# Changes to a minibinder against a bacterial branched-chain amino acid aminotransferase

Target aminotransferase: MKPLRIGMWSGPRNISTAMMRAWENRPDCAVSDEPLYAAYLATTGLDHPGRDDVIASGDTDWRRVADALLGPVPGDKPVWYQKHMAHHLLPGMDHDWIHGLHNVLLIRDPDEVVSSYLRSRATVAPADIGLLQQAALFDELSEATGAAPVVIDSGDFLAAPEAYLRTLCGLLGLAFTERMLGWPAGRRDSDGVWAPHWYGTVWKSTGFEPPSARPAPVLDADARAVADACRPAYQKLHAQRLQA

Starting binder: SWIEVYKISVYFLIPRMLDPEEKEKYARIMEEIDRRLPSMNSEERKELLLFLFEIYLPLAAQYREDARRRQ

In silico complex, binder last:
């Protein structure tokens, strides 16, 4: 039996780590946390929290990373869930390896992403958000395979996680398991070395939280311009989203 | 499209990572490039934008590494 390789593509400040928790809780599934992050930081020189540790922990040659992602599955598991950040796809990287995965795009409203991103970073640019890369990947995969990748809006998902996971598992030819709806609190060996800087909330979590009733974010002019630059990509993908 | 991603990387990501003097030189180069891009087909635009990214990204990474060492 060929293993199922799932590429879950999101930008920053989404529910992607909670989603990885859900998939890791499947006994048949191995997970990988942002395999391109070390290469991304080494290539861009960006000063993210824990940068030196991230670079030391991973392979900075994206070609070797891509080869490994199509290679043997960790623990010989029948399912491999790969948590990917779309903004880690830099110009000049070959994307053919991505065509070998079953790809899903996890999207979030750019106002919410930019607002959340700026709580921990001093500045933001459109390329940091991942939405432009997700829209480009959507077009590439649609053309290469003749079928559009699955798109999931994180707000929709949080309103009905079981329905979305049942539907997604069905589309992937997997049985749904209720193990995906809840997990023990705490750290995981599968968490990247950056987790102490980013995963504090998810370490305390045991399941998906319902959507927040928080007011819409208030963005200053610079942040608004970034969110608006990403909005057409978001709207295009949102129009194609899975409705479970 | 990936051309839009390449443009965003060349126009906005790279200059954010450059030192102020290099950022100003880069801005002048981008003004000239921007005048010429509309006369190019999509493959020429992609190749030019990728070429610019490949030249300038290592310089930005070196600048950030040098700045880190000064701390």
């Amino acid at each position: 039996m060929k293993p199922l390789r799932i590429g879950m593509w999101s930008g920053p400040r989404n529910i992607s780590t909670a989603m990885m928790r859900a998939w890791e809780n499947r006994p048949d599934c191995a997970v990988s946390d942002e395999p391109l992050y070390a290469a991304y930081l080494a290539t861009t020189g960006l000063d993210h929290p824990g940068r030196d540790d991230v670079i030391a922990s991973g392979d900075t040659d994206w070609r070797r990373v891509a080869d490994a992602l199509l290679g043997p599955v960790p623990g010989d598991k029948p399912v491999w869930y790969q948590k990917h950040m779309a903004h880690h796809l830099l110009p000049g990287m070959d994307h053919d390896w991505i065509h070998g995965l079953h790809n899903v795009l996890l999207i979030r409203d750019p106002d919410e992403v930019v607002s959340s991103y700026l709580r921990s970073r001093a500045t933001v640019a459109p390329a940091d958000i991942g939405l432009l890369q997700q829209a480009a990947l959507f077009d590439e995969l649609s053309e290469a395979t003749g079928a559009a990748p699955v798109v999931i809006d994180s707000g929709d998902f949080l309103a009905a996680p079981e329905a979305y996971l049942r539907t997604l598992c069905g589309l992937l030819g997997l049985a749904f398991t209720e193990r995906m709806l809840g997990w023990p609190a705490g750290r995981r060996d599968s968490d990247g070395v950056w987790a102490p800087h980013w995963y504090g909330t998810v370490w305390k979590s045991t399941g998906f939280e319902p959507p927040s009733a928080r007011p819409a974010p208030v963005l200053d002019a610079d942040a608004r311009a970034v969110a608006d630059a990403c909005r057409p990509a978001y709207q295009k993908l949102h129009a194609q989203r899975l409705q479970a | 499209s990936w051309i839009e991603v390449y443009k965003i990387s060349v126009y906005f990501l790279i200059p954010r990572m450059l030192d102020p003097e290099e950022k100003e030189k880069y801005a002048r180069i981008m003004e000239e490039i921007d005048r010429r891009l509309p006369s190019m087909n999509s493959e020429e635009r992609k190749e030019l934008l990728l070429f610019l990214f490949e030249i300038y990204l290592p310089l930005a990474a070196q600048y950030r590494e040098d700045a880190r060492r000064r701390q």

All structures and outcomes below were computed, and none was measured.

## Mutant 1

Binder serine 1 was changed to aspartate, glutamate 65 to phenylalanine and arginine 68 to alanine. Ser1 had grazed target Ala136 and Asp139, while salt bridges linked Glu65 to target Arg51, and Arg68 to target Asp47 and Asp52.

The mutant ranked lower, leaving the starting design as the incumbent. No reliable pose emerged, possibly because those charge pairs were removed.

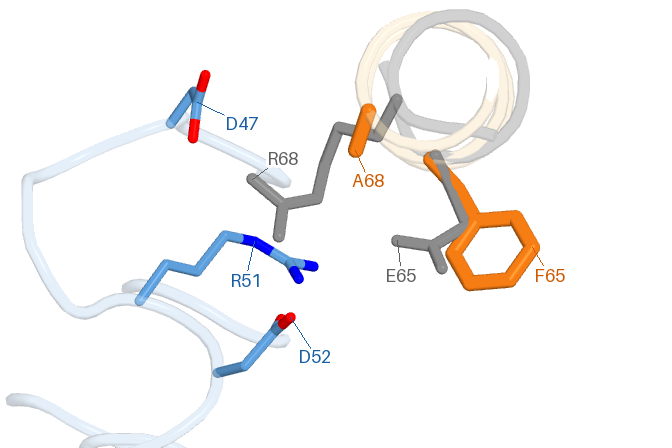
Arginine 68 to alanine and glutamate 65 to phenylalanine (old gray, new orange), overlaid on the incumbent's pose by target Asp47, Arg51 and Asp52 (blue). These views use one predicted model apiece and draw its polar contacts as dashes; the text follows the consensus of the predictions, so the two can differ.

## Mutant 2

Serine 1 became tyrosine, leucine 50 phenylalanine and arginine 68 aspartate. Leu50 had rested on target Pro91.

Predicted affinity decreased, and the binder's placement was uncertain. Asp68 may have repelled the target aspartates that arginine had paired with.

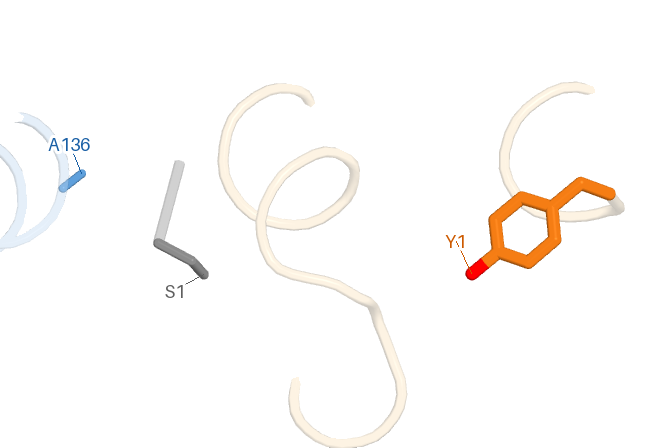
Serine 1 to tyrosine, overlaid on the incumbent's pose by target Ala136.

## Mutant 3

Tryptophan 2 and alanine 61 both became threonine. Trp2 had nestled among target Leu89, His95, Gln133, Ala136 and Leu137 and hydrogen-bonded to Glu140; Ala61 had skimmed target Thr43 through Gly45.

The calculation disfavored the mutant and gave no dependable pose. Threonine was probably too small to replace the indole ring.

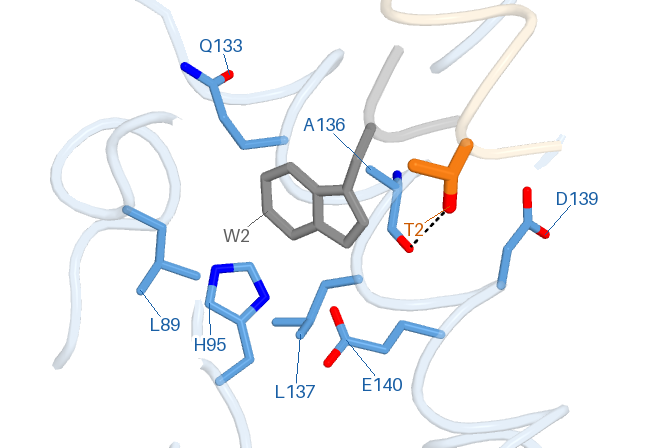
Tryptophan 2 to threonine, with target Leu89, His95, Leu137 and Glu140.

## Mutant 4

The changes were leucine 50 to histidine, leucine 57 to valine and alanine 61 to arginine. The leucines had contacted target Pro91 and Thr43, respectively.

The mutant was expected to be a weaker binder. Its pose was unresolved, but reduced nonpolar contact or crowding by arginine could have contributed.

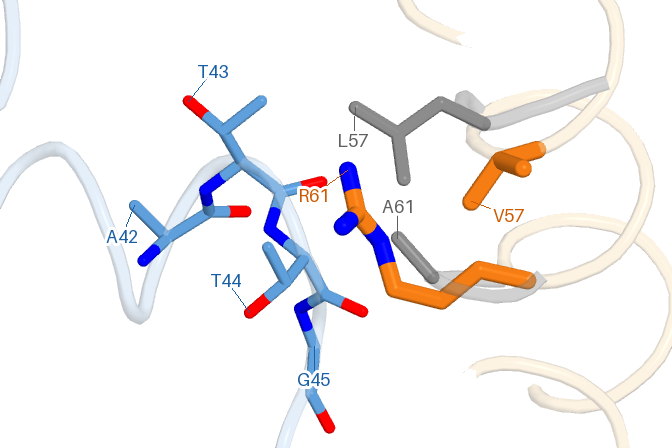
Alanine 61 to arginine and leucine 57 to valine, overlaid on the incumbent's pose by target Ala42 through Gly45.

## Mutant 5

Leucine 50, against target Pro91, became phenylalanine; alanine 61 became serine; and arginine 68, paired with the target aspartates, became lysine.

The mutant ranked lower and could not be placed reliably. Retaining the positive charge did not suffice in this combination.

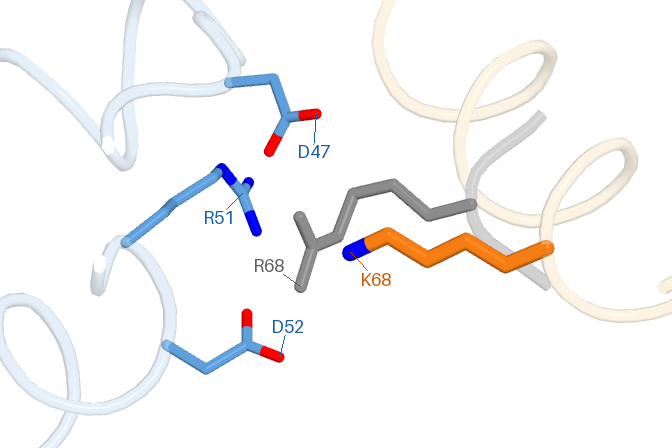
Arginine 68 to lysine, with target Asp47, Arg51 and Asp52.

## Mutant 6

Tryptophan 2 was changed to aspartate, tyrosine 6 to isoleucine and leucine 50 to valine. Tyr6, like Leu50, had lain against target Pro91.

Predicted affinity decreased, with no clear pose. Aspartate likely suited neither tryptophan's largely nonpolar site nor nearby target Glu140.

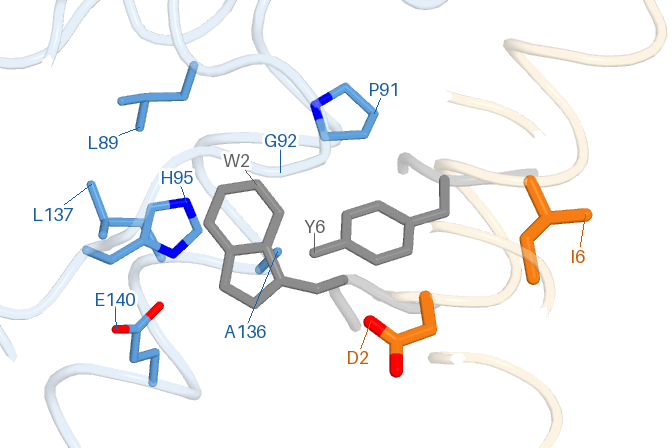
Tryptophan 2 to aspartate and tyrosine 6 to isoleucine, overlaid on the incumbent's pose by target Pro91, Leu137 and Glu140.

## Mutant 7

Serine 9 became leucine, methionine 17 phenylalanine and arginine 64 valine. On the target, Ser9 had touched Pro91; Met17, Thr44 and Leu46; and Arg64, Gly45 and Leu46.

The calculation disfavored the combination. Without a trustworthy pose, the cause remained open.

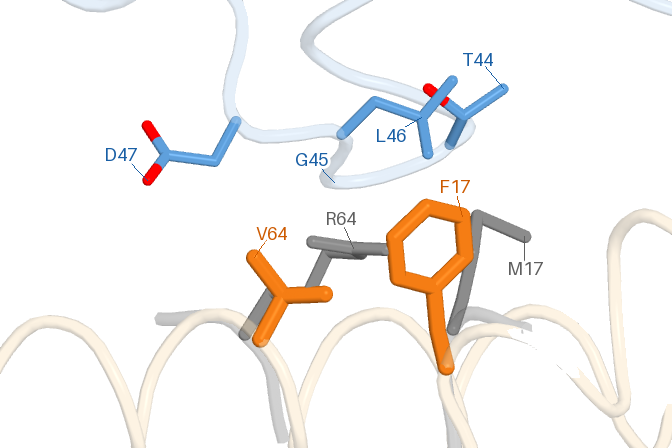
Arginine 64 to valine and methionine 17 to phenylalanine, with target Thr44 through Asp47.

## Mutant 8

Tyrosine 6 became phenylalanine, and isoleucine 8 and arginine 64 both became valine. Ile8 had contacted target Pro126, Ala127 and Leu132.

A weaker binder was expected, and its geometry was uncertain. The shorter valines may have fallen short of the target.

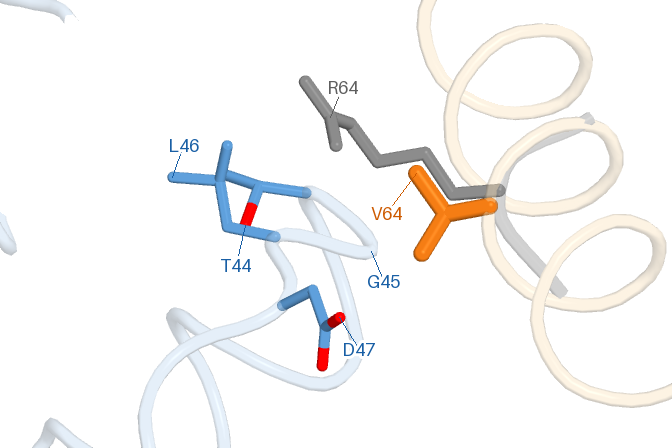
Arginine 64 to valine, overlaid on the incumbent's pose by target Thr44 through Asp47.

## Mutant 9

The changes were serine 1 to tryptophan and alanine 61 to leucine. Both small residues had only brushed the target.

The mutant ranked lower and lacked a credible pose. These edges may have had little room for bulk.

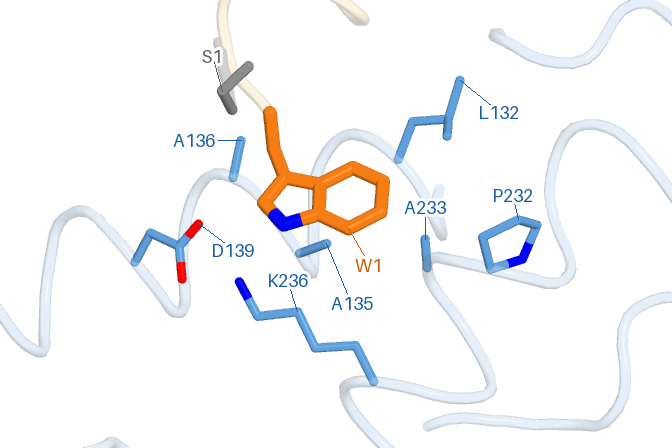
Serine 1 to tryptophan, with target Ala136, Asp139 and Lys236.

## Mutant 10

Serine 9, beside target Pro91, became threonine, and arginine 64, against target Gly45 and Leu46, became histidine.

Predicted affinity decreased. No reliable contacts were available to explain why.

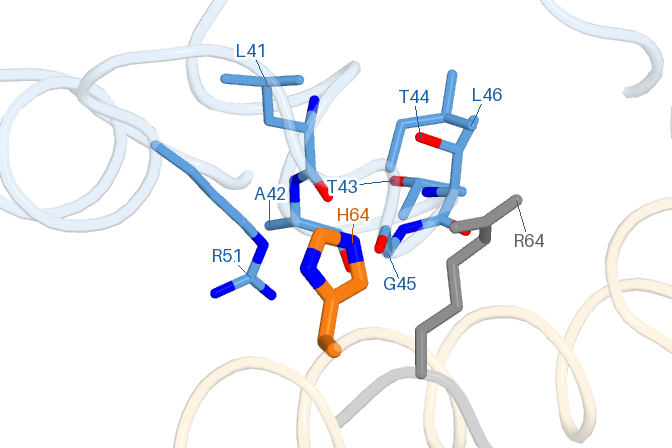
Arginine 64 to histidine, overlaid on the incumbent's pose by target Gly45, Leu46 and Arg51.

## Mutant 11

Isoleucine 8 was changed to threonine, serine 39 to glycine and arginine 70 to alanine. Only Ile8 had consistently touched the target.

The calculation disfavored the mutant and left its placement doubtful. Threonine may have been too polar for target Leu132, or glycine may have loosened the binder's second helix.

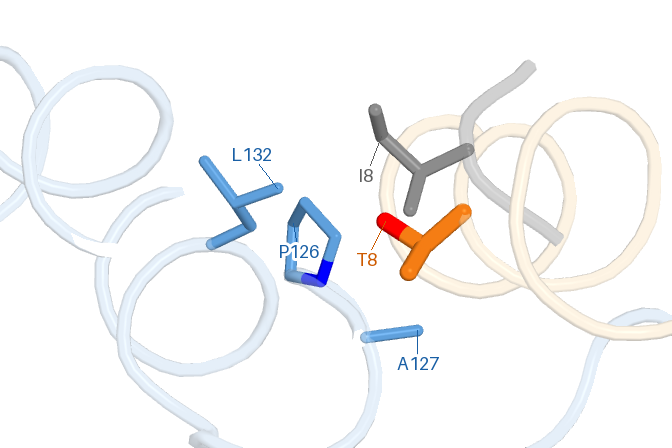
Isoleucine 8 to threonine, overlaid on the incumbent's pose by target Pro126, Ala127 and Leu132.

## Mutant 12

Serine 1, near target Asp139, became lysine, and tyrosine 6, against target Pro91, became proline.

The mutant was expected to bind more weakly and had no well-defined pose. Proline plausibly disrupted the binder's first helix.

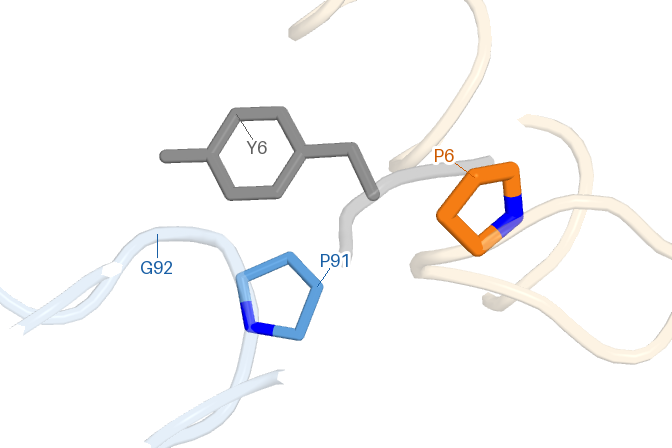
Tyrosine 6 to proline, overlaid on the incumbent's pose by target Pro91 and Gly92.

## Mutant 13

Arginine 64, against target Leu46, became leucine, and arginine 68, paired with target Asp47 and Asp52, became glutamate.

The mutant ranked lower, so the starting design remained the incumbent. Although the pose was uncertain, repulsion between acidic side chains was a possible cause.

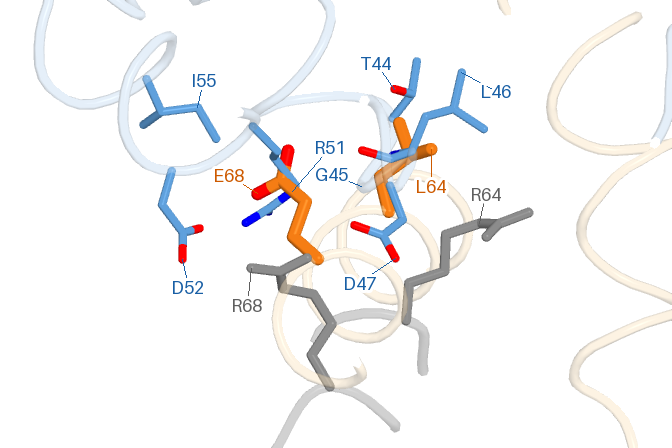
Arginine 68 to glutamate and arginine 64 to leucine, overlaid on the incumbent's pose by target Leu46, Asp47 and Asp52.

## Mutant 14

The changes were tyrosine 6 to isoleucine and phenylalanine 12 to tryptophan. Tyr6 had touched target Pro91, whereas Phe12 had made no lasting contact.

Predicted affinity increased greatly, and this mutant became the incumbent. Ile6 still met target Pro91, and Trp12 lay against target Ala125, Pro126, Ala225 and Val226. The pose shifted: binder Arg16 formed a salt bridge with target Asp222, Leu49 reached target Pro91 and Phe53 reached target Thr43. Binder Ile8 left target Pro126 and Ala127, and Ser9 left target Pro91. The larger ring probably anchored the binder on a nonpolar patch, though neither change was tried alone.

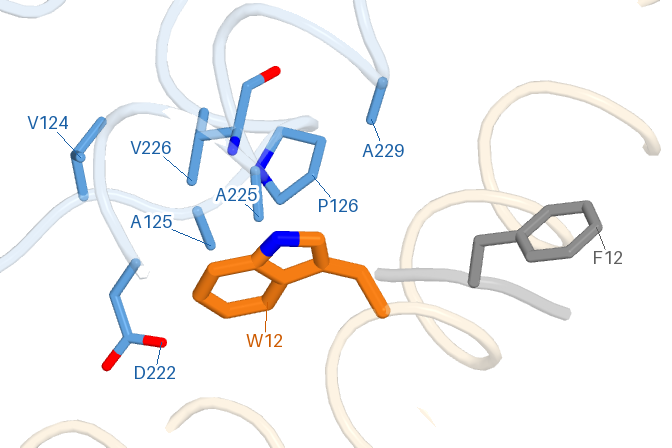
Phenylalanine 12 to tryptophan, with the old binder overlaid on the new pose by target Ala125, Pro126, Ala225 and Val226.

## Mutant 15

Valine 5 and leucine 57 both became asparagine. Val5 had contacted target Leu132 and Gln133, and Leu57 target Thr44.

The calculation disfavored the pair, which was dropped. Asn5 touched target Leu132 and hydrogen-bonded to its backbone, but Asn57 only grazed target Thr43 and Thr44, and binder Arg16 lost its salt bridge. The hydrogen bond apparently did not repay these losses.

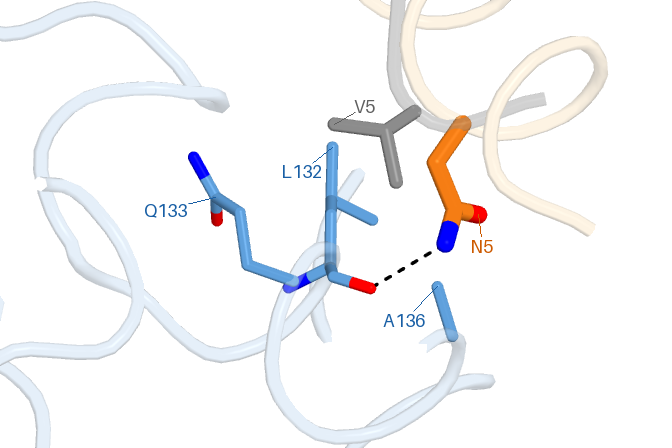
Valine 5 to asparagine, with target Leu132, Gln133 and Ala136.

## Mutant 16

Isoleucine 6 was changed to tyrosine, leucine 18 to proline and alanine 67 to valine. Ile6 had touched target Pro91, Leu18 had no persistent target contact, and Ala67 had brushed target Thr123.

The mutant ranked higher and became the incumbent. Tyr6 met target Pro91, Pro18 stayed off the interface, and Val67 settled against target Thr123. Fuller packing or a stiffer binder loop could have helped. Since Ile6 proved dispensable, Trp12 was the likelier source of the earlier gain.

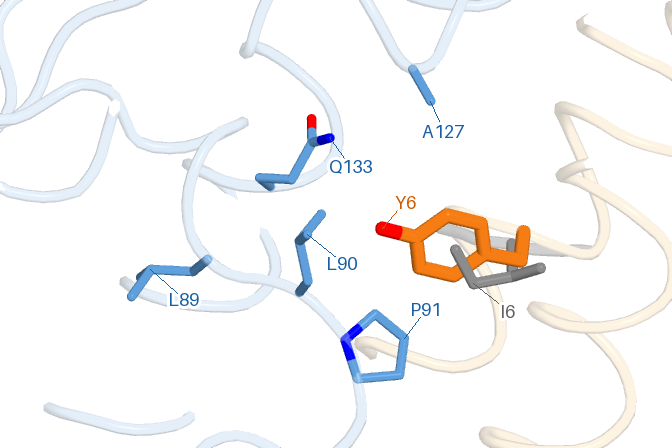
Isoleucine 6 to tyrosine, with target Leu89, Leu90 and Pro91.

## Mutant 17

Tyrosine 11, with no regular target contact, became lysine, and tyrosine 56, against target Ala127, became serine.

Predicted affinity was essentially unchanged, and the incumbent stayed. Neither new residue engaged the target, suggesting that the Tyr56 contact mattered little.

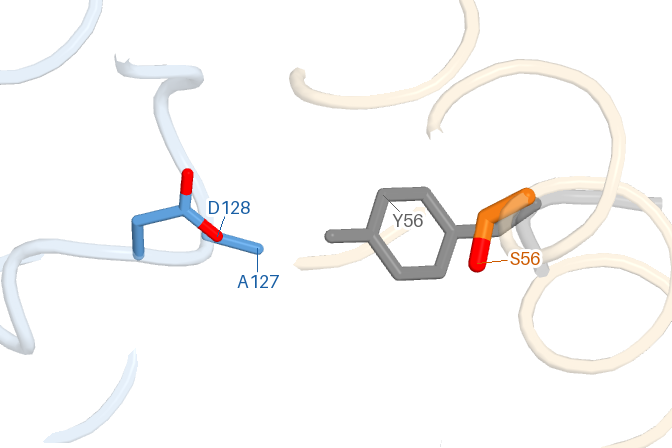
Tyrosine 56 to serine, with target Ala127 and Asp128.

## Mutant 18

Tyrosine 6 became valine, and arginines 16 and 64 both became leucine. Their respective target partners had been Pro91, Asp222 and Leu46.

The mutant was expected to be a much weaker binder and was discarded. Val6 and Leu64 kept their partners, but Leu16 lost contact. Binder Leu50 and Tyr56 also disengaged, although Ile8 regained target Pro126 and Arg68 paired with target Asp47. Losing the Asp222 salt bridge was a plausible cause, but it was not isolated.

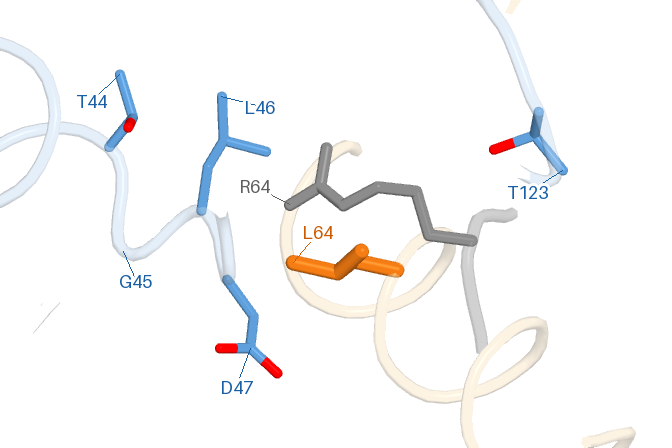
Arginine 64 to leucine, with target Gly45, Leu46 and Thr123.

## Final design and target preferences

Mutant 16 was best overall, ranking far above the start with a confidently predicted interface. It carried phenylalanine 12 to tryptophan, leucine 18 to proline and alanine 67 to valine.

Final binder: SWIEVYKISVYWLIPRMPDPEEKEKYARIMEEIDRRLPSMNSEERKELLLFLFEIYLPLAAQYREDVRRRQ

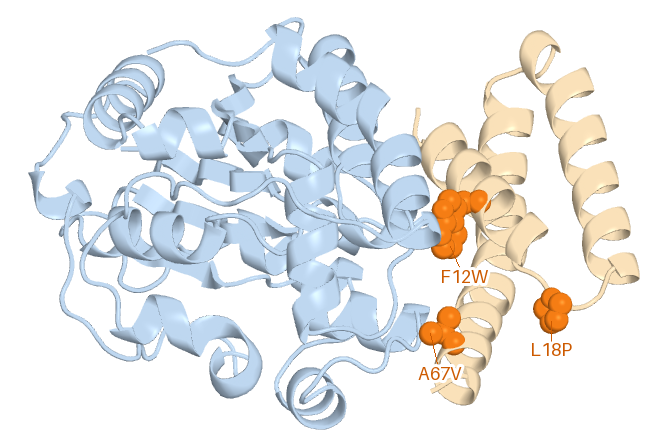
The final complex, with the target pale blue, the binder pale orange and side chains differing from the start as orange spheres.

The predictions favored large aromatic anchors on the binder's first helix: Trp2 by target Leu89, Leu137 and Glu140, and Trp12 by target Pro126 and Val226. They also favored a positive Arg16 opposite target Asp222 and nonpolar Val5 and Ile8 against target Leu132. Binder Tyr6, Leu49, Leu50 and Phe53 surrounded target Pro91 with hydrophobic surface. Further along, Leu57 met target Thr44, Arg64 met target Leu46, and Tyr63 and Val67 met target Thr123.

The calculation disfavored combinations that shrank Trp2, made positions 5, 8, 50 or 57 polar, put proline at position 6, or replaced Arg16 or Arg64. Replacing Arg68 was also disfavored in the starting design, although its salt bridges were absent from the final interface. Because every mutant combined changes, these preferences remain inferences.